Scientist: The target is a DUF7669 domain-containing protein from Bacillales: MDKKNRTSCRDEMLQVVKQLVKTKGKNEFSAQEVLDEMRSAGTSYKESTIRTHLTSKCCVGTKQHHQTVYDDYARIGHGLYALVHLSDAM

The starting nanobody, numbered sequentially along its chain, is: QWQLVESGGGLVQAGGSLRLSCTASGFTASDFDNGWYRQTAGNEREWVAFILRSGRTIYADSVKGRFTISRDNAKNTVYLQMNSLKPEDTAVYYCATLNDGDPGNDSWGQGTPVTVSS

In silico complex, binder last:
């Protein structure tokens, strides 16, 4: 990899979700909304990678807790997620 | 065997306070993420506040600064302190424990009604 400043899937997603929450005026979103916004922003990450980041790697309270690496998101209902650290988005 | 029992609901004047309690049995509440939801007649249930197993809390925009969620692990109980209540806070309040991955497997209480009169 020759780009030392490449945005990770985590960081790209966080940027997109913070803007999504700001635009909606509401801290809640679905996996599909995140996918659509990342695609509109021109993401190079695959859908499966994005979904795994939202639902497991970057989400607290996963089915297998050892899969959670970051505490960016929490599940707040069926197919619904929220930013854990909302103050940075506003 | 998992049970959640809410209490503390009632009638209160606008500007007043209530503390809701949710006592868990059959499991340890702090092993999971716990939350409060509310529902008015004819509307979908909406989330209000969560306390994550790490102890971190998150709030819906409509209640931030007025409501505080907390947990007493010794009592296996989750609380929602509701201050500066408004008539629009009138709802049936439900506590829930999220069972990872599928909301159909989440545990819910039976609800405790809160009425805020002007």
């Amino acid at each position: 990899m020759d780009k030392k400043n490449r945005t990770s899937c985590r960081d790209e997603m966080l940027q997109v979700v913070k803007q999504l929450v700001k635009t909606k005026g509401k801290n809640e979103f679905s996996a599909q909304e995140v996918l659509d916004e990342m695609r509109s922003a021109g993401t190079s990450y695959k859908e499966s990678t994005i979904r795994t980041h939202l639902t497991s790697k970057c989400c607290v309270g996963t089915k297998q807790h050892h899969q959670t690496v970051y505490d960016d998101y929490a599940r707040i209902g069926h197919g619904l997620y929220a930013l854990v650290h909302l103050s940075d988005a506003m | 065997q998992w049970q959640l029992v809410e209490s503390g609901g009632g009638l209160v004047q606008a500007g007043g306070s209530l503390r809701l309690s949710c006592t868990a049995s059959g499991f340890t509440a702090s092993d999971f993420d716990n939350g409060w939801y509310r529902q008015t007649a004819g509307n979908e249930r909406e989330w209000v506040a969560f306390i994550l197993r790490s102890g971190r809390t998150i709030y819906a925009d409509s209640v931030k600064g007025r409501f505080t969620i907390s947990r007493d692990n010794a009592k296996n109980t989750v609380y929602l302190q509701m201050n500066s209540l408004k008539p629009e806070d009138t709802a049936v309040y439900y506590c829930a424990t999220l069972n990872d991955g599928d909301p159909g497997n989440d545990s819910w209480g039976q609800g405790t009604p809160v009425t805020v009169s002007s």

Colleague: Every structure and outcome here is computed, with no laboratory measurement behind it.

Scientist: Take the binder's arginine 53 to leucine and asparagine 99 to aspartate. Arg53 rests on target Gly61, and Asn99 grazes target Arg75. Better, worse or a tie?

Colleague: Far worse in the prediction, so the start remains the reference. No reliable pose emerges, leaving the cause open.

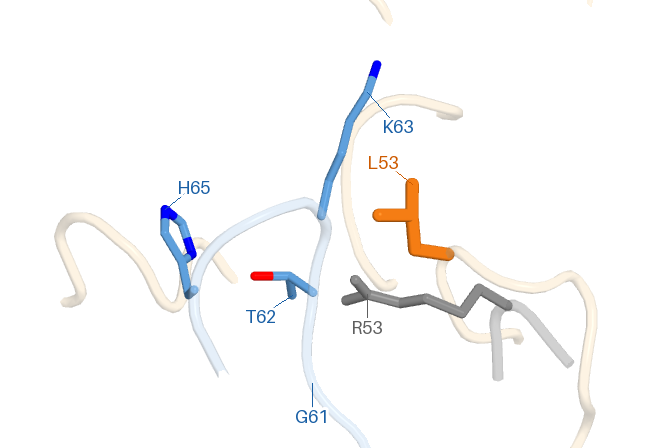
Arginine 53 (gray) to leucine (orange), with target Gly61, Thr62, Lys63 and His65 in blue. In every panel, a dashed line is a polar contact in that particular model; the description keeps to bonds found in a majority of the models.

Scientist: In CDR3, Leu98 contacts target Arg75 and Ile76, and Asp100 the target's Gly61–Lys63 loop. Do leucine 98 to phenylalanine and aspartate 100 to serine diminish binding?

Colleague: No, predicted binding is about the same, and the reference stays. Phe98 adds target Gly77 while Ser100 only skims the loop, so gain and loss may cancel.

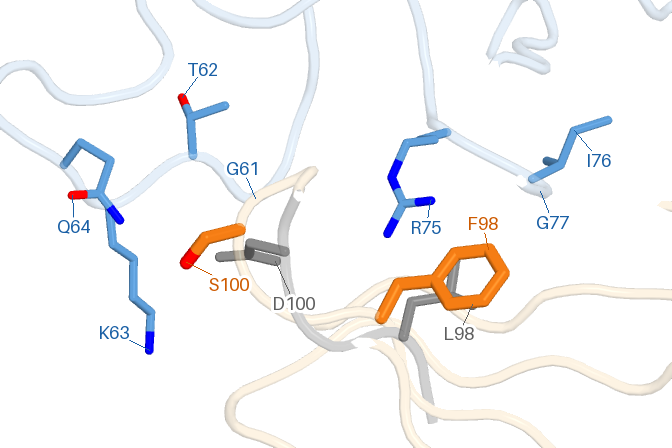
Leucine 98 to phenylalanine and aspartate 100 to serine, with target Gly61–Gln64 and Arg75–Gly77.

Scientist: Binder Arg56 touches target Val84 and hydrogen-bonds to His85; binder Asp106 salt-bridges target Arg75. Is complex formation favoured by arginine 56 to histidine and aspartate 106 to tyrosine?

Colleague: It is predicted to be disfavoured, with no dependable pose. Tyrosine cannot keep the charge pair, which may contribute.

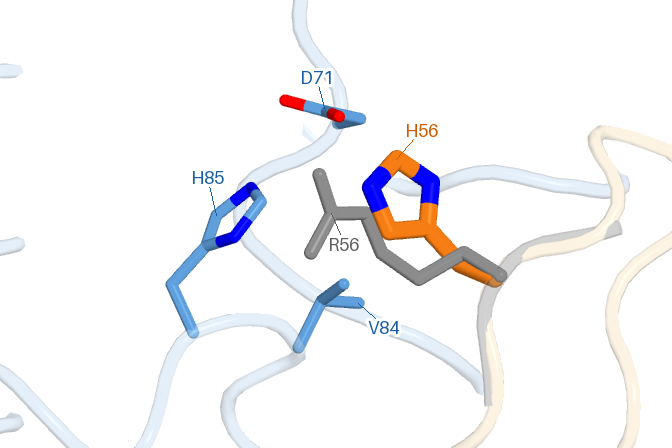
Arginine 56 to histidine, overlaid on the reference pose, with target Asp71, Val84 and His85.

Scientist: How would you tag glycine 101 to threonine with proline 103 to serine? In CDR3, Gly101 brushes target Lys63 and Pro103 leans on target His78.

Colleague: A computed tie. Thr101 still only brushes Lys63, and Ser103 makes no lasting contact, so the proline's contact seems dispensable.

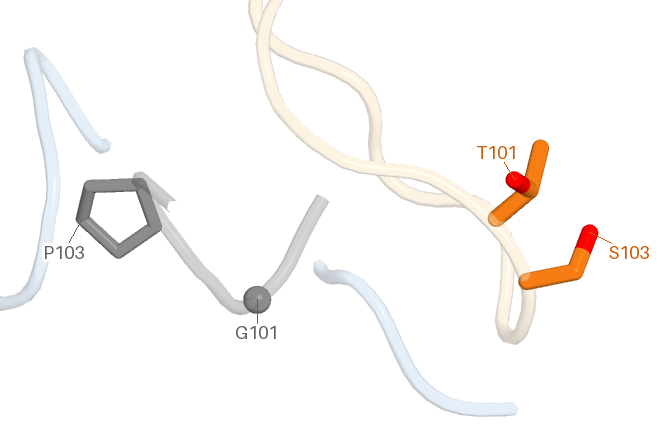
Glycine 101 to threonine and proline 103 to serine, with no target residue near enough to draw.

Scientist: Is binding diminished by arginine 53 to leucine with isoleucine 58 to tryptophan? These CDR2 residues meet target Gly61 and Val84, respectively.

Colleague: Yes, predicted binding drops sharply. The binder cannot be placed confidently, so crowding by tryptophan is only a guess.

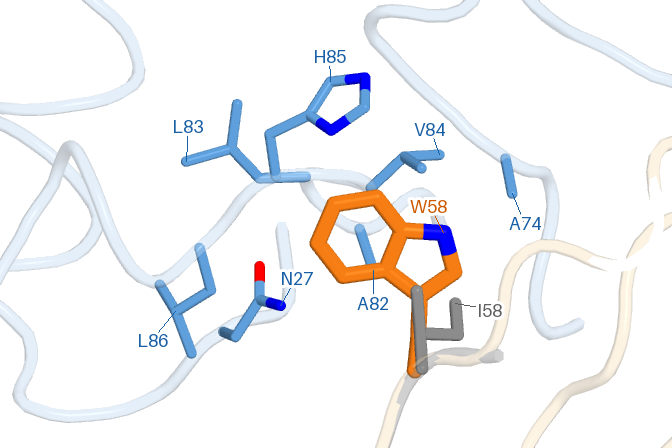
Isoleucine 58 to tryptophan, overlaid on the reference pose, with target Asn27, Ala74 and Ala82–Leu86.

Scientist: CDR1's Asp33 skims target Val60 and Gly61, and CDR3's Asn99 skims target Arg75. Do aspartate 33 to asparagine and asparagine 99 to alanine favour or disfavour the complex?

Colleague: The prediction favours it, and this design becomes the reference. Ala99's backbone hydrogen-bonds to Arg75, while Asn33 makes only light contact. Binder Asp31 gains a salt bridge to target Lys63, and binder Phe32 meets target Thr62. The loops may seat better, though neither replacement can be credited alone.

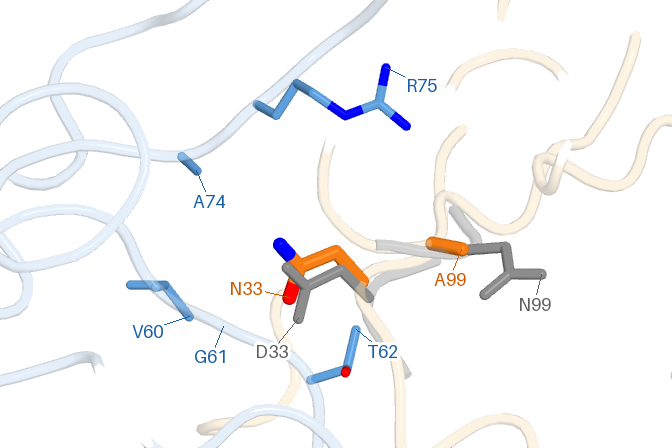
Aspartate 33 to asparagine and asparagine 99 to alanine, with target Val60–Thr62, Ala74 and Arg75.

Scientist: Binder Asp100 now hydrogen-bonds to target Thr62 and His65, and binder Asp106 still pairs with target Arg75. What tag goes on aspartate 100 to serine with aspartate 106 to glutamate?

Colleague: Worse, as modelled. Glu106 keeps the salt bridge, but Ser100 bonds through its backbone to Arg75, and binder Ala99 switches to Thr62. Losing Asp100's bonds may be costly in this arrangement.

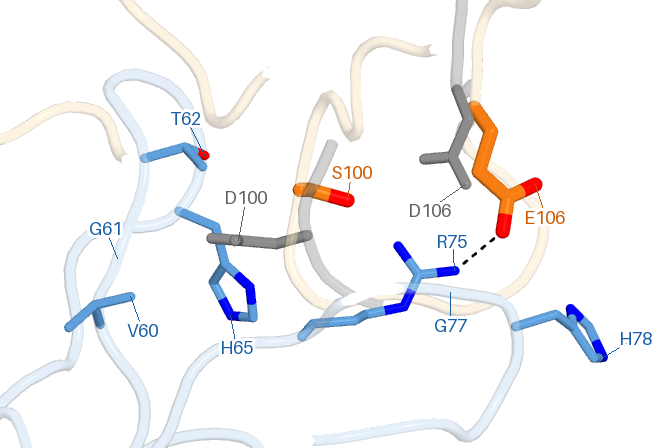
Aspartate 100 to serine and aspartate 106 to glutamate, with target Thr62, His65 and Arg75.

Scientist: Do arginine 56 to lysine and alanine 99 to serine diminish binding? Arg56 contacts target Val84 and His85, and Ala99's backbone holds target Arg75.

Colleague: No, expected binding is level, so the reference stands. Lys56 keeps the packing without the His85 hydrogen bond, suggesting that bond matters little. Ser99 retains the backbone bond.

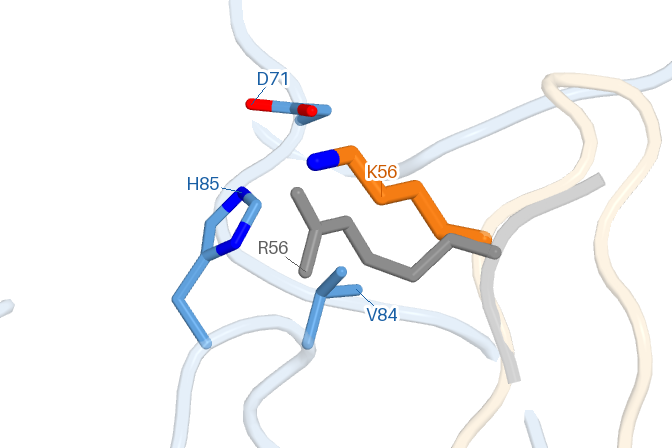
Arginine 56 to lysine, with target Asp71, Val84 and His85.

Scientist: Binder Arg53 now bonds to target Gly61's backbone and lies along Thr62 and Lys63; binder Leu98 covers target Arg75 and Ile76. Is the complex favoured by arginine 53 to glutamate and leucine 98 to aspartate?

Colleague: Disfavoured, in the prediction. Both acids make only glancing contact, and binder Ala99 loses its Arg75 bond. Negative charge near Lys63 and Arg75 apparently cannot substitute for fit.

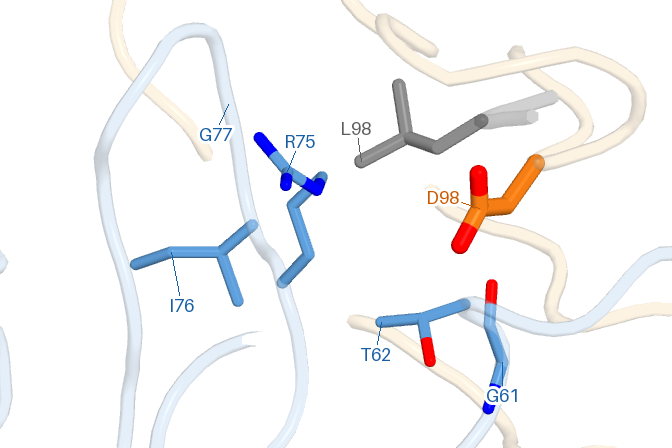
Leucine 98 to aspartate, with target Gly61, Thr62 and Arg75–Gly77.

Scientist: Tag isoleucine 58 to lysine with leucine 98 to phenylalanine. Ile58 sits against target Val84, and Leu98 against target Arg75 and Ile76.

Colleague: Far worse, as computed, with no trustworthy pose. Phe98 appears in an earlier tie, so suspicion falls on putting a charge against hydrophobic Val84, though that replacement is not isolated.

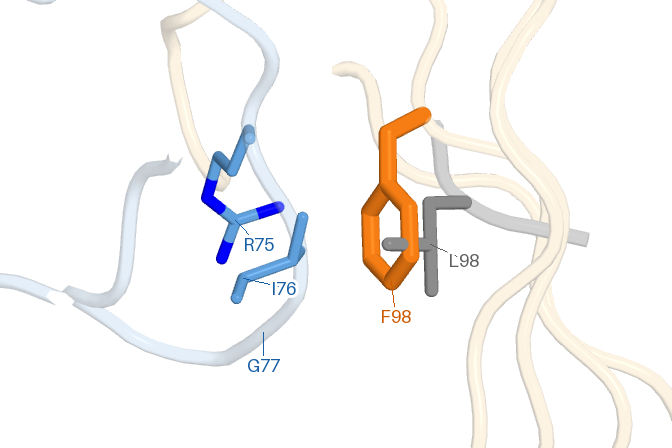
Leucine 98 to phenylalanine, with target Arg75, Ile76 and Gly77.

Scientist: CDR2's Leu52 nestles among target Val60, Ala74 and Val84, while binder Gly101 grazes target Arg75. Is binding diminished by leucine 52 to glycine and glycine 101 to isoleucine?

Colleague: No, predicted binding is enhanced, making this the reference. Gly52 has no stable contact, but binder Phe50 reaches Ala74, and Ile101 rests on target His65. Binder Leu98 loosens its hold. Less bulk in CDR2 and more in CDR3 may let the binder settle differently.

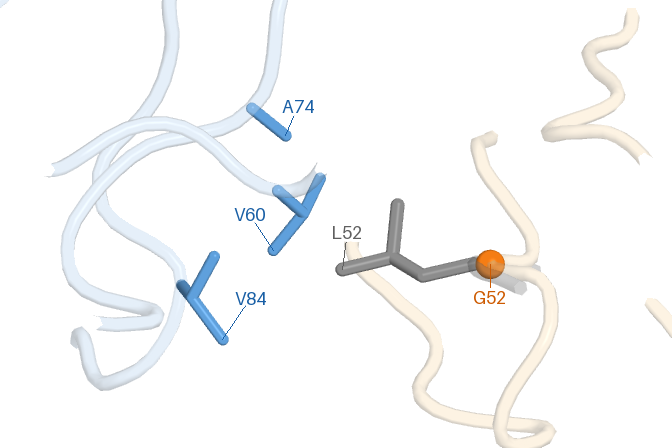
Leucine 52 to glycine, with target Val60, Ala74 and Val84.

Scientist: Does glycine 52 to leucine with aspartate 100 to serine favour the complex? Gly52 touches nothing steadily, and Asp100 lies against target Thr62 and His65.

Colleague: It is strongly disfavoured in the prediction. Leu52 regains its old partners, binder Phe50 loses target Ala74, and Ser100 bonds to Thr62. The leucine may undo the new seating, but the serine could share the blame.

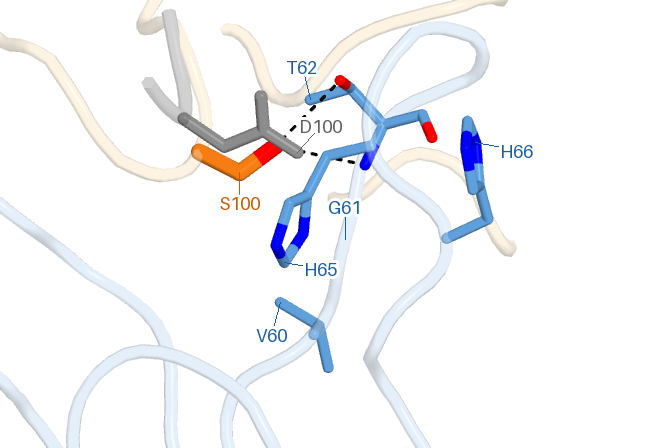
Aspartate 100 to serine, with target Val60–Thr62, His65 and His66.

Scientist: Better, worse or a tie for arginine 53 to leucine with aspartate 100 to asparagine? Arg53 contacts target Thr62 and Lys63, and Asp100 target Thr62 and His65.

Colleague: A predicted tie, leaving the reference unchanged. Leu53 keeps both contacts and Asn100 keeps His65, so neither charge seems essential here.

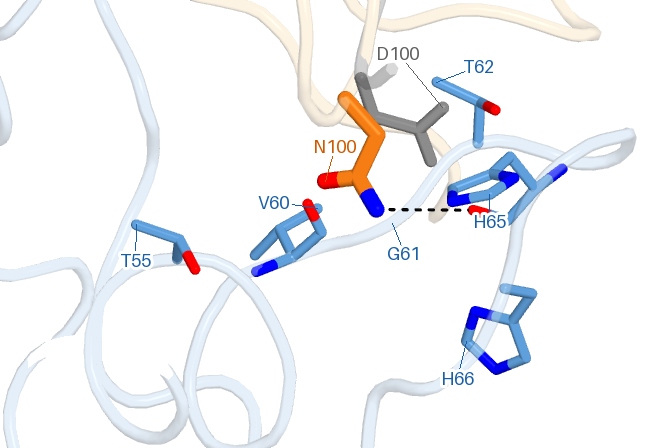
Aspartate 100 to asparagine, with target Thr55, Val60–Thr62, His65 and His66.

Scientist: Binder Arg56 now rests only on target Val84, and binder Leu98 just skims target Thr62, Arg75 and Ile76. Do arginine 56 to asparagine and leucine 98 to glutamine diminish binding?

Colleague: No, modelled binding is enhanced, and this design becomes the reference. Asn56 keeps Val84, while Gln98 lies against Arg75 and hydrogen-bonds to its backbone. An amide can bond to that strand as leucine cannot, a plausible reason, though both replacements come together.

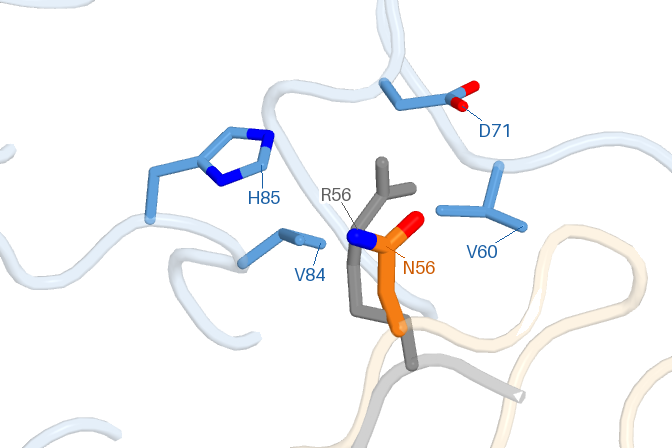
Arginine 56 to asparagine, with target Val60, Asp71, Val84 and His85.

Scientist: CDR1's Phe32 spans target Thr62–Gln64, and CDR3's Asp102 grazes target Arg75. Is complex formation favoured by phenylalanine 32 to leucine and aspartate 102 to glutamate?

Colleague: Heavily disfavoured, as computed. Glu102 gains a salt bridge to Arg75, but Leu32 reaches only Thr62, and binder Gln98 and Ala99 lose their hydrogen bonds. The ring's breadth may be missed, or the glutamate may draw Arg75 away from Gln98.

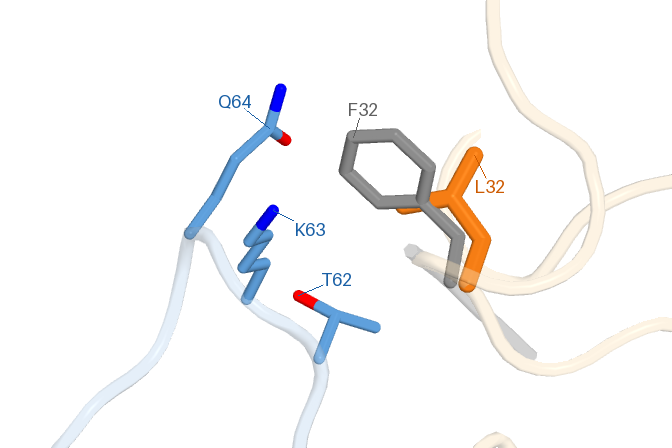
Phenylalanine 32 to leucine, with target Thr62, Lys63 and Gln64.

Scientist: Which tag fits asparagine 33 to serine with arginine 53 to tyrosine? Asn33 now bonds to the backbone of target Val60 and Gly61, and Arg53 touches target Thr62 and Lys63.

Colleague: Far worse, by prediction. Tyr53 spreads across Val60–Lys63, but Ser33 loses the bonds, and binder Phe32 and Ala99 lose contacts too. Serine may be too short, or tyrosine may crowd its neighbours.

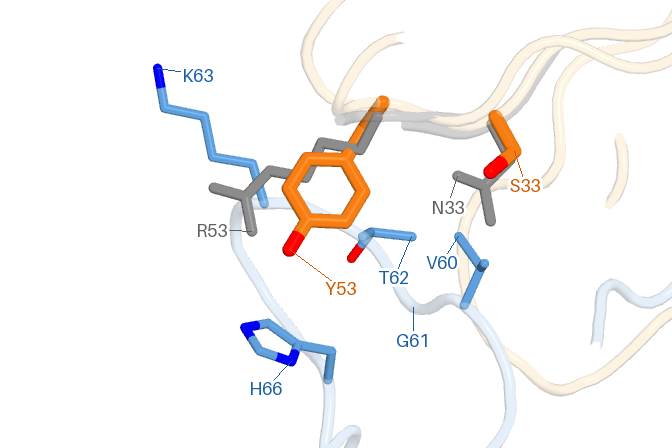
Asparagine 33 to serine and arginine 53 to tyrosine, with target Val60–Lys63 and His66.

Scientist: Is binding diminished by alanine 99 to histidine and proline 103 to serine? Ala99's backbone bonds to target Thr62, and Pro103 meets target Arg75 and His78.

Colleague: No, predicted binding holds steady, and so does the reference. His99 keeps the bond, presumably because it comes from the backbone, and Ser103's lighter contact seems to cost little.

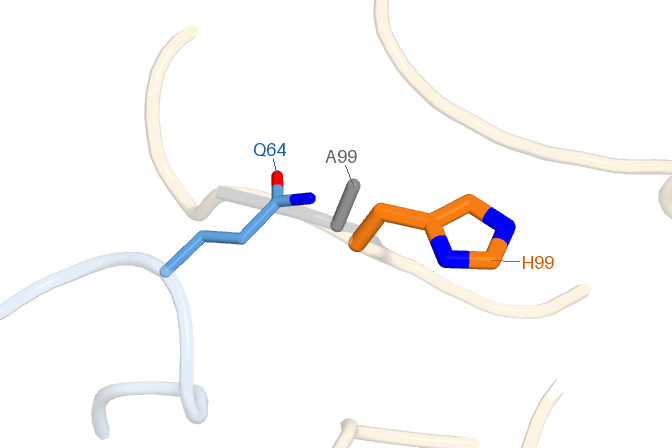
Alanine 99 to histidine, with target Gln64.

Scientist: Which design is best overall?

Colleague: The one carrying Asn33, Gly52, Asn56, Gln98, Ala99 and Ile101, predicted to be far better than the start, with a confidently modelled interface: QWQLVESGGGLVQAGGSLRLSCTASGFTASDFNNGWYRQTAGNEREWVAFIGRSGNTIYADSVKGRFTISRDNAKNTVYLQMNSLKPEDTAVYYCATQADIDPGNDSWGQGTPVTVSS

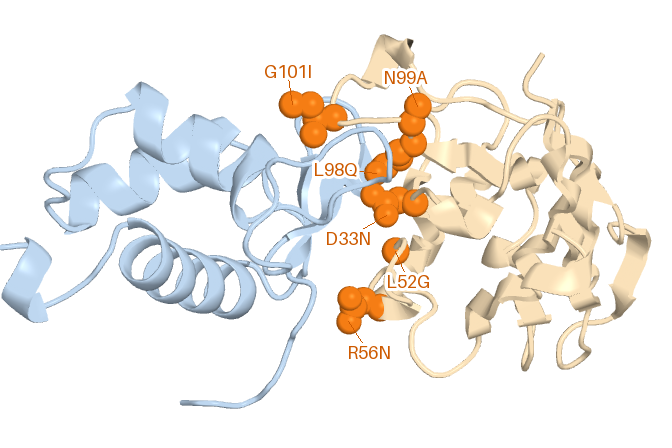
The final complex, target pale blue and binder pale orange, with side chains that differ from the start as orange spheres.

Scientist: What does this target want from a binder?

Colleague: Along the target's Val60–His65 loop, the predictions favour an acid at binder position 31, an aromatic ring at 32, an amide at 33 and a hydrophobic side chain at 101. At the strand carrying target Arg75 and Ile76, they favour hydrogen bonds to its backbone from binder Gln98 and Tyr37, plus an acid at 106. Binder Trp47, Phe50 and Ile58 cover the target's hydrophobic Val60, Ala74, Ile76, Ala82 and Val84, with glycine at binder position 52 apparently leaving room.

Binder positions 99 and 103 tolerate some variation. The predictions go against designs with lysine or tryptophan at 58, acids at 53 and 98, or smaller side chains at 32 and 33. Since the replacements come in pairs, each of these preferences is an inference.